# Fitting a minibinder to a pyridoxamine 5'-phosphate oxidase domain

The surface our binder covers is a stretch of strands bearing hydrophobic side chains, bordered by loops and helices that supply many of its polar and charged groups. It belongs to a Desulfarculaceae protein containing a pyridoxamine 5'-phosphate oxidase N-terminal domain. The 87-residue minibinder lays its second and fourth helices across it.

Target sequence: MLEDMLALVRGNHLCVLATVHQGEPHTSLMAYLSGEGGRRVYLITSSQTQKYRNVLAEPRVSLLIDDRREAAQVGAVKALSLSGACAPAPPEEQEELKARFARELSHLAGIVADPAAVVLAVQVRAMQLLAGPTQSSYVELD

Starting binder: GVERRYRRLERAFRRSRTARGKAEVAHQAGLFLYLLSPFSPGEAARYRPSVRRLLEEAREALREDPDLPPSEARFYEAELAFIEDVL

This is the structural model for those sequences.
């Protein structure tokens, strides 16, 4: 159950991020990298973007991850909803995380060295897996 | 449905007065197509060229905007390029 959820996090690199700004929801399509076996999600942005400001002001976020690109048909798509707190990754982790983004997501390689580049870390608190019209599972993480 | 949603996005794109605004609307158009494609692949295919055009126009606007900090513009452009590749 939990391992299926963690495997989906580890096996994908694309998510829909939901943030809040002054009570208004905002969604965006983002690349991500996973950490802690899938219990942590990393995103990269610029400290000069609204996305970054939204997270600083309201760290509670939701992520949607699914395997729509791997599924044989729409009815076989597994969708994972994650909730957690998002904040800049610890300063001591930033350099290595940026190097990971540059290696694994080539479209970001030229941006990673920019002084405004910042990696955000989502500490996942809960996951809900939908694996068909009648199958859902929910897990809270420590 | 789909045609009305796309036309709203295109109107918002054309009304945007800043490169940031254009980039945001193009991003939302890309997200719309991404969410649509497993459920209505024919409709997604129909609008994909139009959405790619918005993404390309937004990327050009980002490169040409003298008031946008270069690092911010690079991040928006990289995001739009990523979305274009996903589609």
């Amino acid at each position: 159950m939990l391992e299926d959820m963690l495997a989906l996090v580890r096996g994908n690199h694309l998510c829909v991020l939901a943030t809040v700004h002054q009570g208004e929801p905002h969604t965006s399509l983002m690349a991500y990298l996973s950490g802690e076996g899938g219990r942590r999600v990393y995103l990269i942005t610029s400290s000069q973007t609204q996305k970054y400001r939204n997270v600083l002001a309201e760290p509670r976020v939701s992520l949607l991850i699914d395997d729509r690109r791997e599924a044989a048909q729409v009815g076989a798509v597994k969708a994972l909803s994650l909730s957690g707190a998002c904040a800049p990754a610890p300063p001591e982790e930033q350099e290595e995380l940026k190097a990971r983004f540059a290696r694994e997501l080539s479209h970001l390689a030229g941006i990673v060295a920019d002084p405004a580049a910042v990696v955000l870390a989502v500490q996942v608190r809960a996951m809900q897996l939908l694996a068909g019209p009648t199958q859902s599972s929910y897990v809270e993480l420590d | 449905g789909v045609e009305r949603r796309y036309r709203r996005l295109e109107r918002a794109f054309r009304r945007s007065r800043t490169a940031r605004g254009k980039a945001e609307v193009a991003h939302q158009a890309g997200l719309f197509l991404y969410l649509l494609s497993p459920f209505s692949p024919g409709e997604a295919a129909r609008y994909r060229p139009s959405v790619r055009r918005l993404l390309e126009e937004a990327r050009e606007a980002l490169r040409e905007d003298p008031d946008l900090p270069p690092s911010e513009a690079r991040f928006y452009e990289a995001e739009l390029a990523f979305i274009e590749d996903v589609l």

However plausible they look, all structures and binding effects here are computed, not measured. Each mutant is compared with the parent sequence, the best design so far. Mutations are always in the binder, and the residues they contact are the target's.

## The hydrophobic strands and their rim

Problem: Binder Tyr34 lies against target Leu14, Leu29 and Arg68, Arg74 pairs with Asp114, and Phe82 covers Leu14, Met30, Ala31 and His107. I'm curious: do Tyr34Asp, Arg74Tyr and Phe82Leu leave the target bound more firmly?

Solution: No, far less firmly, by prediction. Asp34 forms salt bridges with Arg68 and Arg69 but sheds hydrophobic contact, Tyr74 loses the charge pair, and Leu82 falls short of His107. Any of these losses could matter.

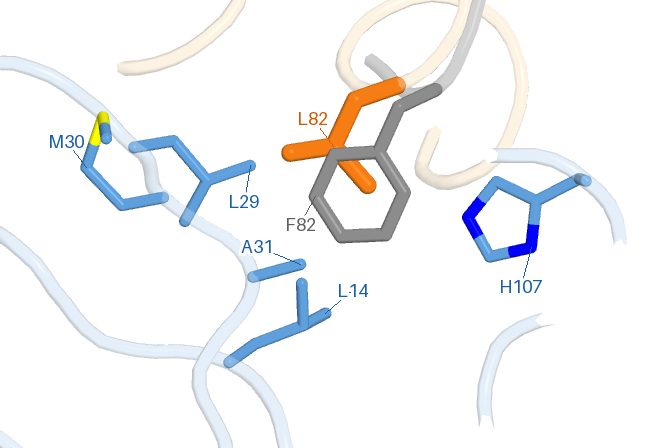
Phe82Leu, with the old side chain gray, the new one orange, and target Leu14, Leu29, Met30 and His107 blue. These views use one predicted model apiece and draw its polar contacts as dashes; the text goes by what most predictions agree on, which may be fewer bonds.

Problem: Binder Tyr34 also hydrogen-bonds to target Arg68 through its own backbone. Can you tell me whether Tyr34Phe affects binding?

Solution: It doesn't appear to in the model, so the parent sequence stays. Phenylalanine keeps the same contacts, suggesting that the hydroxyl adds little.

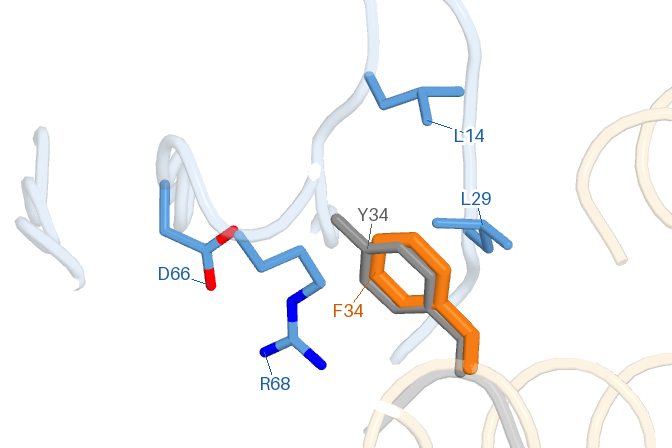
Tyr34Phe beside target Leu14, Leu29 and Arg68.

Problem: Binder His27 touches target Ser28 and hydrogen-bonds to Leu29's backbone, while Glu60 and Leu87 have no steady partners. Would His27Tyr, Glu60Arg and Leu87Asn be worth keeping?

Solution: No, predicted binding declines sharply, and the binder cannot be placed reliably. His27Tyr, the only interface mutation, is the natural suspect, though it is not isolated.

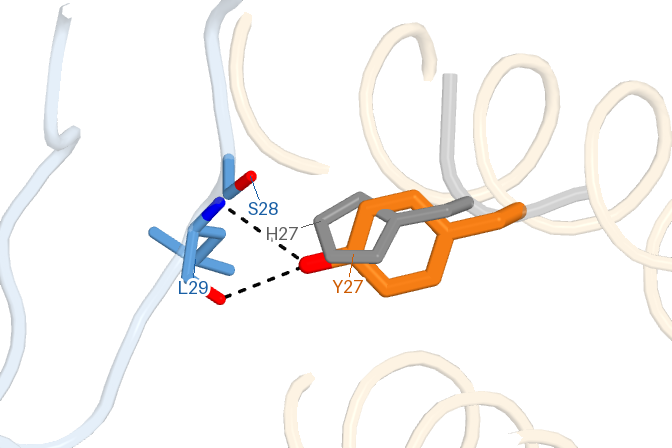
His27Tyr beside target Ser28 and Leu29.

Problem: Binder Glu79 forms a salt bridge with target Lys51. Is Glu79Asn likely to make the binder stickier?

Solution: No, it is predicted to be less sticky. Shorter, neutral asparagine finds no lasting partner, so the charge pair probably matters.

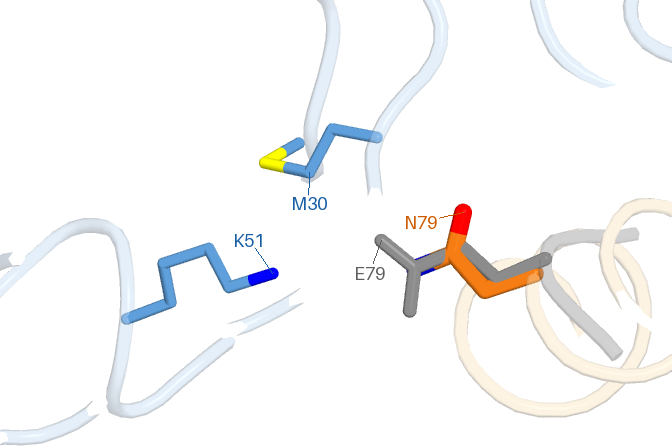
Glu79Asn with target Met30 and Lys51.

Problem: Binder Leu35's backbone bonds to target Arg68, Ser71 and Glu72 meet Gln48, and Phe75 covers Ile44, Thr45, Ser46 and Ile111. Do Leu35Tyr, Ser71Ala, Glu72Phe and Phe75Tyr give a firmer hold?

Solution: No, the computed hold is much weaker. Tyr35 reaches Val16 and Tyr75 hydrogen-bonds to Thr45, but that Arg68 bond and most contact with Gln48 disappear, perhaps outweighing the gains.

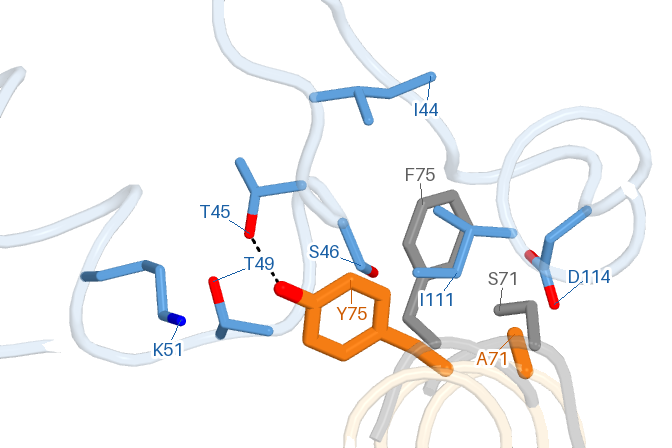
Phe75Tyr and Ser71Ala near target Thr45, Ser46, Ile111 and Asp114.

Problem: Binder His27 meets target Ser28 and Leu29, whereas Glu60, Ala81 and Leu87 touch nothing consistently. Does combining His27Tyr, Glu60Arg, Ala81Glu and Leu87Asn affect binding?

Solution: It seems to: predicted binding weakens greatly. Again no trustworthy arrangement emerges, so Ala81Glu does not rescue the other mutations.

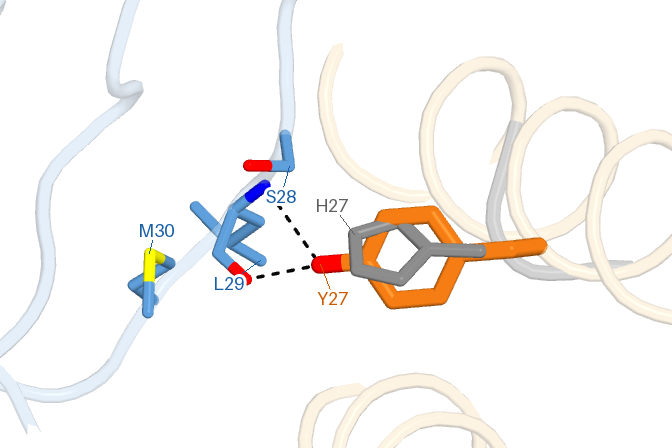
His27Tyr with target Ser28, Leu29 and Met30.

## The patch around target Met30 and Ile111

Problem: Binder Phe82 rests on target Leu14, Met30, Ala31 and His107. If Phe82Met is adopted, is it worth keeping?

Solution: Yes, modelled binding improves, and this mutant becomes the parent sequence. Met82 trades Ala31 for Leu29, and binder Ser71 gains a hydrogen bond to Ser46. The flexible chain may adapt to this patch while still reaching His107.

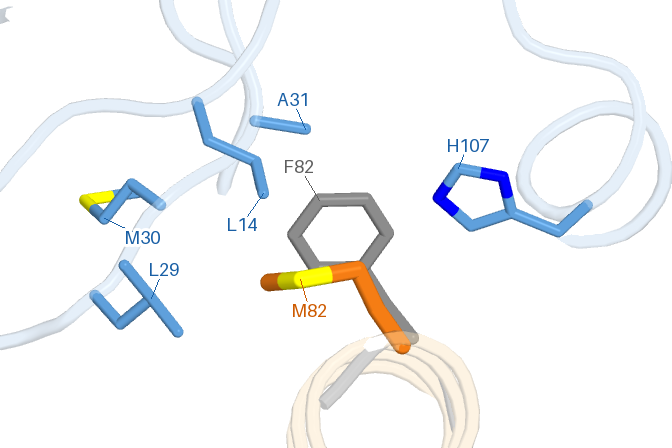
Phe82Met among target Leu14, Leu29, Met30 and His107.

Problem: Binder Ala78 sits against target Ile111. Should we expect Ala78Glu to make the binder stickier?

Solution: No, less sticky is the prediction. Glu78 still touches Ile111, so contacts alone do not explain it. A larger, charged group may suit this hydrophobic neighbour poorly.

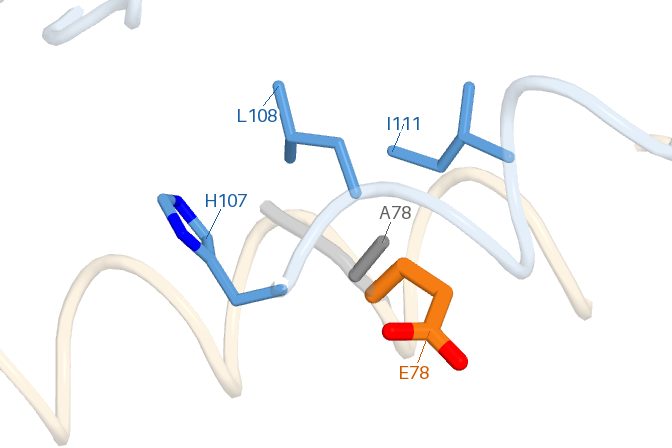
Ala78Glu near target His107, Leu108 and Ile111.

Problem: Binder Gln28 bonds to target Thr27's backbone, Pro38 touches Arg68, and Met82 spans Leu14, Leu29, Met30 and His107. What do you think: do Gln28Met, Pro38His and Met82Ile tighten binding?

Solution: No, it is predicted to loosen considerably. His38 retains Arg68, but Met28 loses the hydrogen bond and Ile82 keeps only Leu29. Branched isoleucine may lack the necessary reach.

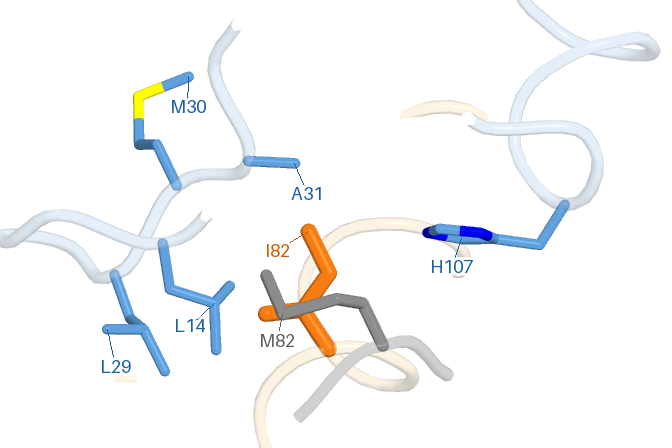
Met82Ile with target Leu14, Leu29, Met30 and His107.

## The loops bearing target Arg68, Gln48 and Asp114

Problem: Binder Leu31 lies along target Thr27, Ser28 and Leu29, Pro38 meets Arg68, and Val86 touches Leu14 and Arg69. Can you say whether Leu31Ser, Pro38Ser and Val86Leu affect binding?

Solution: They seem to: computed binding falls steeply. The binder shifts, with Ser31 bonding to Leu29's backbone, Ser38 bonding to Asp66 and Arg68, and Leu86 touching Leu14 and Leu29. The new bonds may not repay lost hydrophobic bulk and bonds broken elsewhere.

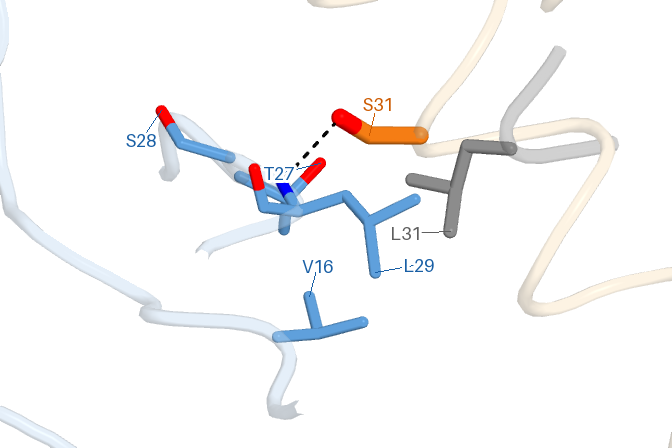
Leu31Ser beside target Val16, Thr27, Ser28 and Leu29.

Problem: Binder Pro38 touches target Arg68, Ser71 bonds to Ser46 and Asp114, and Glu72 leans on Gln48. Would Pro38Ile, Ser71Lys and Glu72Asn be worth adopting?

Solution: No, predicted binding declines greatly. Ile38 adds contact with Asp66 and Asn72 bonds to Gln48, but Lys71 only grazes Asp114 and Pro115. Losing serine's hydrogen bonds plausibly contributes.

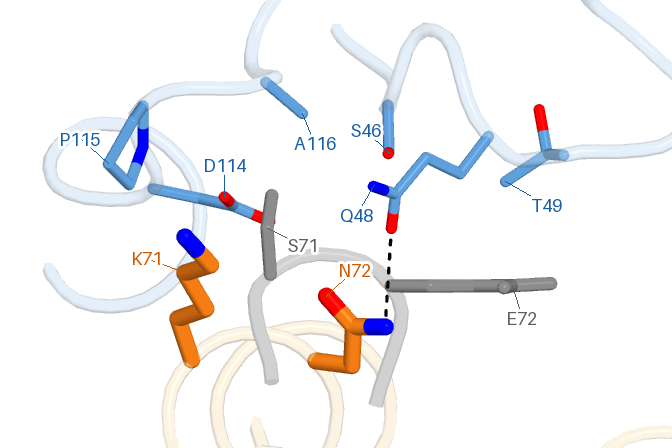
Ser71Lys and Glu72Asn near target Ser46, Gln48 and Asp114.

Problem: Binder His27 engages target Ser28 and Leu29, Arg74 pairs with Asp114, and Tyr76 rests on Thr49. Are His27Val, Arg74Val and Tyr76His likely to add stickiness?

Solution: No, the model makes this mutant far less sticky. Val27 and His76 lack steady partners, and Val74 cannot form a salt bridge. Shortening side chains on both helices probably removes support.

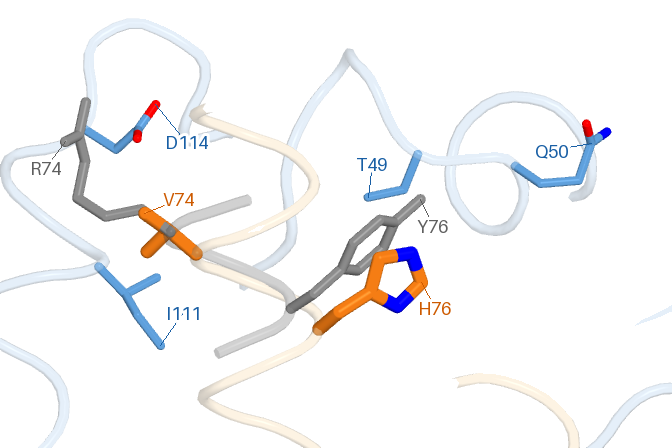
Arg74Val and Tyr76His near target Thr49, Ile111 and Asp114.

## Along the binder's fourth helix

Problem: Binder Ala81 makes no steady contact. Does Ala81Lys leave the target bound more firmly?

Solution: No, about as firmly, by prediction. Lysine finds no partner either, and the parent sequence stays.

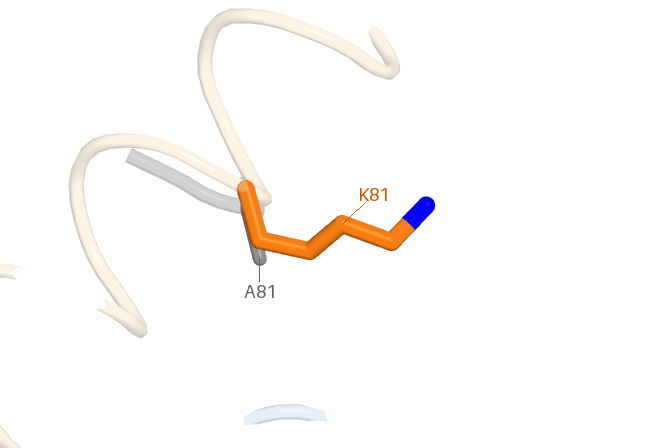
Ala81Lys, with no target residue close enough to draw.

Problem: Binder Tyr76 touches target Thr49, while Asp65 and Ala81 lack regular partners. Do Asp65Ser, Tyr76Glu and Ala81Lys affect binding?

Solution: They seem to: predicted binding improves, and all three enter the parent sequence. Glu76 merely brushes Thr49 and the others remain unengaged, so contacts do not explain the gain. Ala81Lys does little alone, which points toward the other mutations or the combination.

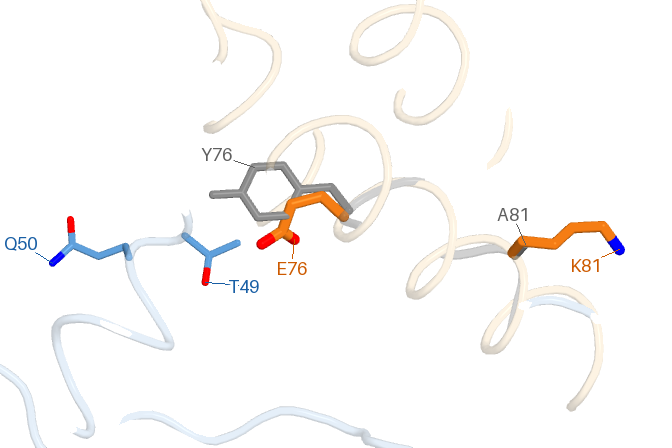
Tyr76Glu and Ala81Lys with target Thr49 and Gln50.

Problem: Binder Leu31 lines target Thr27 through Leu29, and Phe75 covers Ile44 through Ser46, Ile111 and Ala117. Met82 meets Leu14, Met30 and His107, and Ile83 grazes Leu29. Would Leu31Val, Phe75Gly, Met82Phe and Ile83Thr be worth keeping?

Solution: Yes, computed binding improves, giving a new parent sequence. The binder shifts: Val31 touches Val16, Thr27 and Ser28, Phe82 adds target Ala31 and Leu108, and Gly75 and Thr83 make only glancing contact. Removing the ring at 75 may let the helices settle differently, but no mutation can be credited alone.

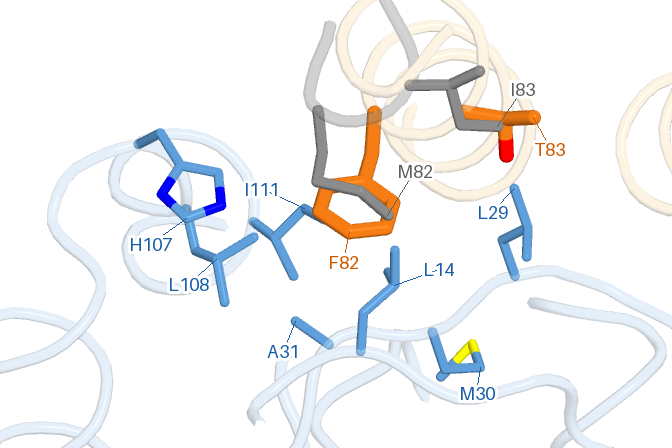
Met82Phe and Ile83Thr near target Leu14, Leu29, Met30, His107 and Leu108.

## Across both contact helices

Problem: Binder Val31 and Tyr34 share target Val16, with Tyr34 also covering Leu14, Leu29 and Arg68. Glu76 meets Thr49 and bonds to Gln50's backbone, and Ala78 skims Ile111. Are Val31Leu, Tyr34Asp, Glu76Leu and Ala78Leu likely to make the binder stickier?

Solution: No, far less sticky, according to the prediction. The leucines all find contacts, but Leu76 loses the hydrogen bond, and Asp34 again exchanges hydrophobic packing for salt bridges. That exchange may be costly, since exposed charge pairs compete with water.

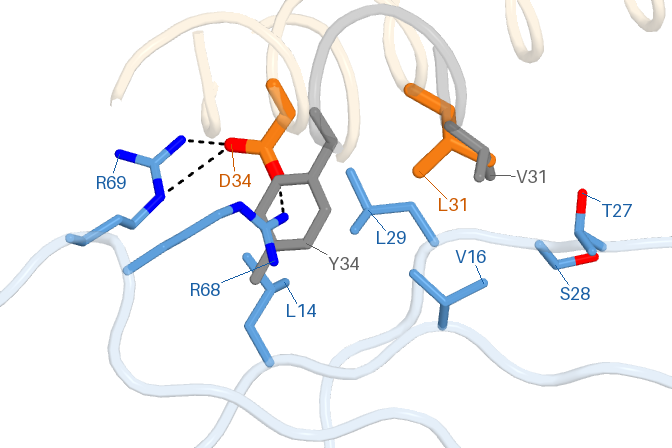
Tyr34Asp and Val31Leu near target Leu14, Val16, Leu29, Arg68 and Arg69.

Problem: Binder Gln28 brushes target Thr27, Ser71 bonds to Gln48, Glu76 to Gln50's backbone, and Glu79 to Thr45 and Lys51. I'd welcome your view: do Gln28Lys, Ser71Ile, Glu76Phe and Glu79Gly strengthen the hold?

Solution: No, the predicted hold is far weaker. The binder moves, Lys28 grazes His26, Ile71 meets Pro115, and Phe76 covers Ser46, Gln48 and Thr49. The original polar links vanish, including the Lys51 salt bridge that Glu79Asn already suggests is useful.

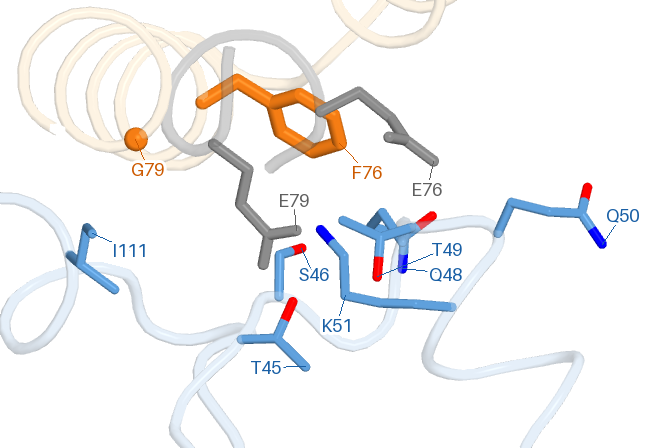
Glu79Gly and Glu76Phe near target Thr45, Thr49, Gln50 and Lys51.

Problem: Binder Tyr34 covers target Leu14, Val16, Leu29 and Arg68, and Phe39 meets Val74. Leu35 lightly touches the area around Leu64, and Gly75 that around Ser46. Do Tyr34Asp, Leu35Arg, Phe39Ile and Gly75His affect binding?

Solution: They seem to: modelled binding weakens. Arg35 settles against Leu64 and His75 bonds to Asp114, but Ile39 scarcely reaches Val74. Asp34 pairs with Arg68 while giving up Leu14 and Val16, so lost aromatic packing may be responsible.

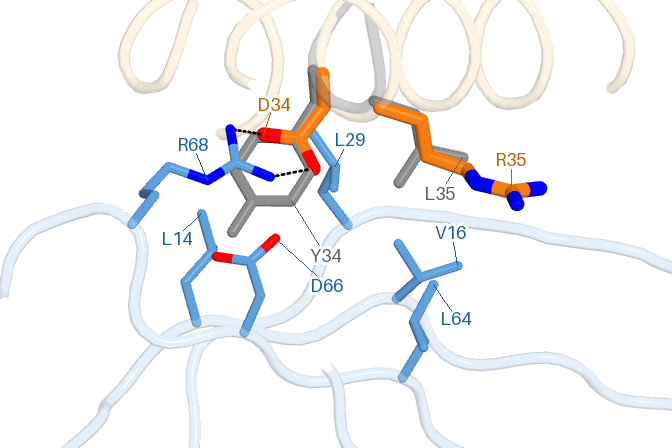
Tyr34Asp and Leu35Arg near target Leu14, Leu29, Leu64 and Arg68.

Problem: Binder Arg20 sits near the like-charged target Arg53, Leu35 skims Val16, Leu64 and Arg68, and Phe82 covers Leu14, Met30, Ala31, His107 and Leu108. Would Arg20Trp, Leu35Met and Phe82Thr be worth keeping?

Solution: No, predicted binding declines sharply. Trp20 removes the like charge and meets His26 and Gln50, and Met35 contacts Leu64, but Thr82 hardly reaches the target. Vacating that hydrophobic patch is the likeliest cost.

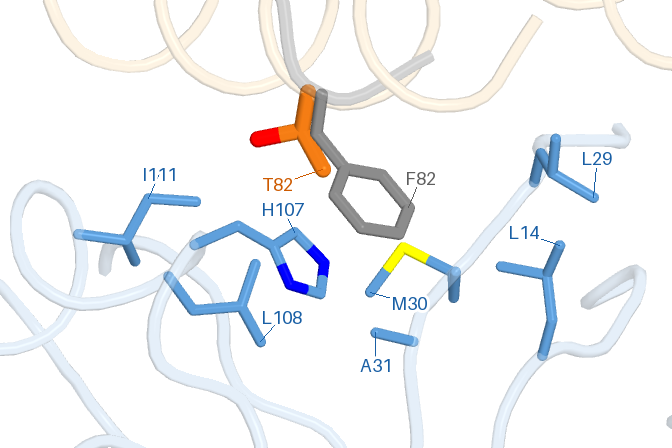
Phe82Thr with target Leu14, Met30, His107 and Leu108.

## The whole interface

The best design carries Leu31Val, Asp65Ser, Phe75Gly, Tyr76Glu, Ala81Lys and Ile83Thr, with position 82 back at phenylalanine. It is predicted to bind far better than the start, through a confidently modelled interface.

Final binder: GVERRYRRLERAFRRSRTARGKAEVAHQAGVFLYLLSPFSPGEAARYRPSVRRLLEEAREALRESPDLPPSEARGEEAELKFTEDVL

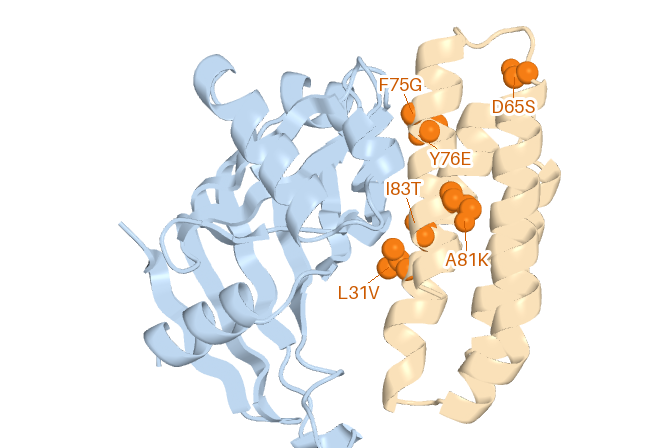
The final complex, with the target pale blue, the binder pale orange, and side chains that differ from the start as orange spheres.

What does this target want? The predictions favor large hydrophobic side chains over its strands: an aromatic ring at binder position 34, and phenylalanine or methionine at 82, reaching from target Leu14 to His107. Nearby, they favor valine or leucine at binder position 31 and histidine at 27.

Around the rim, they favor matched polar partners: binder Glu79 with target Lys51 and Thr45, Arg74 with Asp114, Ser71 with Gln48, and Glu76 with Gln50's backbone. Of these, only Glu79 is tested alone. Position 75 needs no ring in the final arrangement.

The predictions disfavor asparagine at 79 and glutamate at 78. Less certainly, because the evidence comes from combined mutations, they disfavor aspartate at 34, shorter side chains at 82 and replacing His27. New contacts elsewhere generally fail to make up for these changes in the models.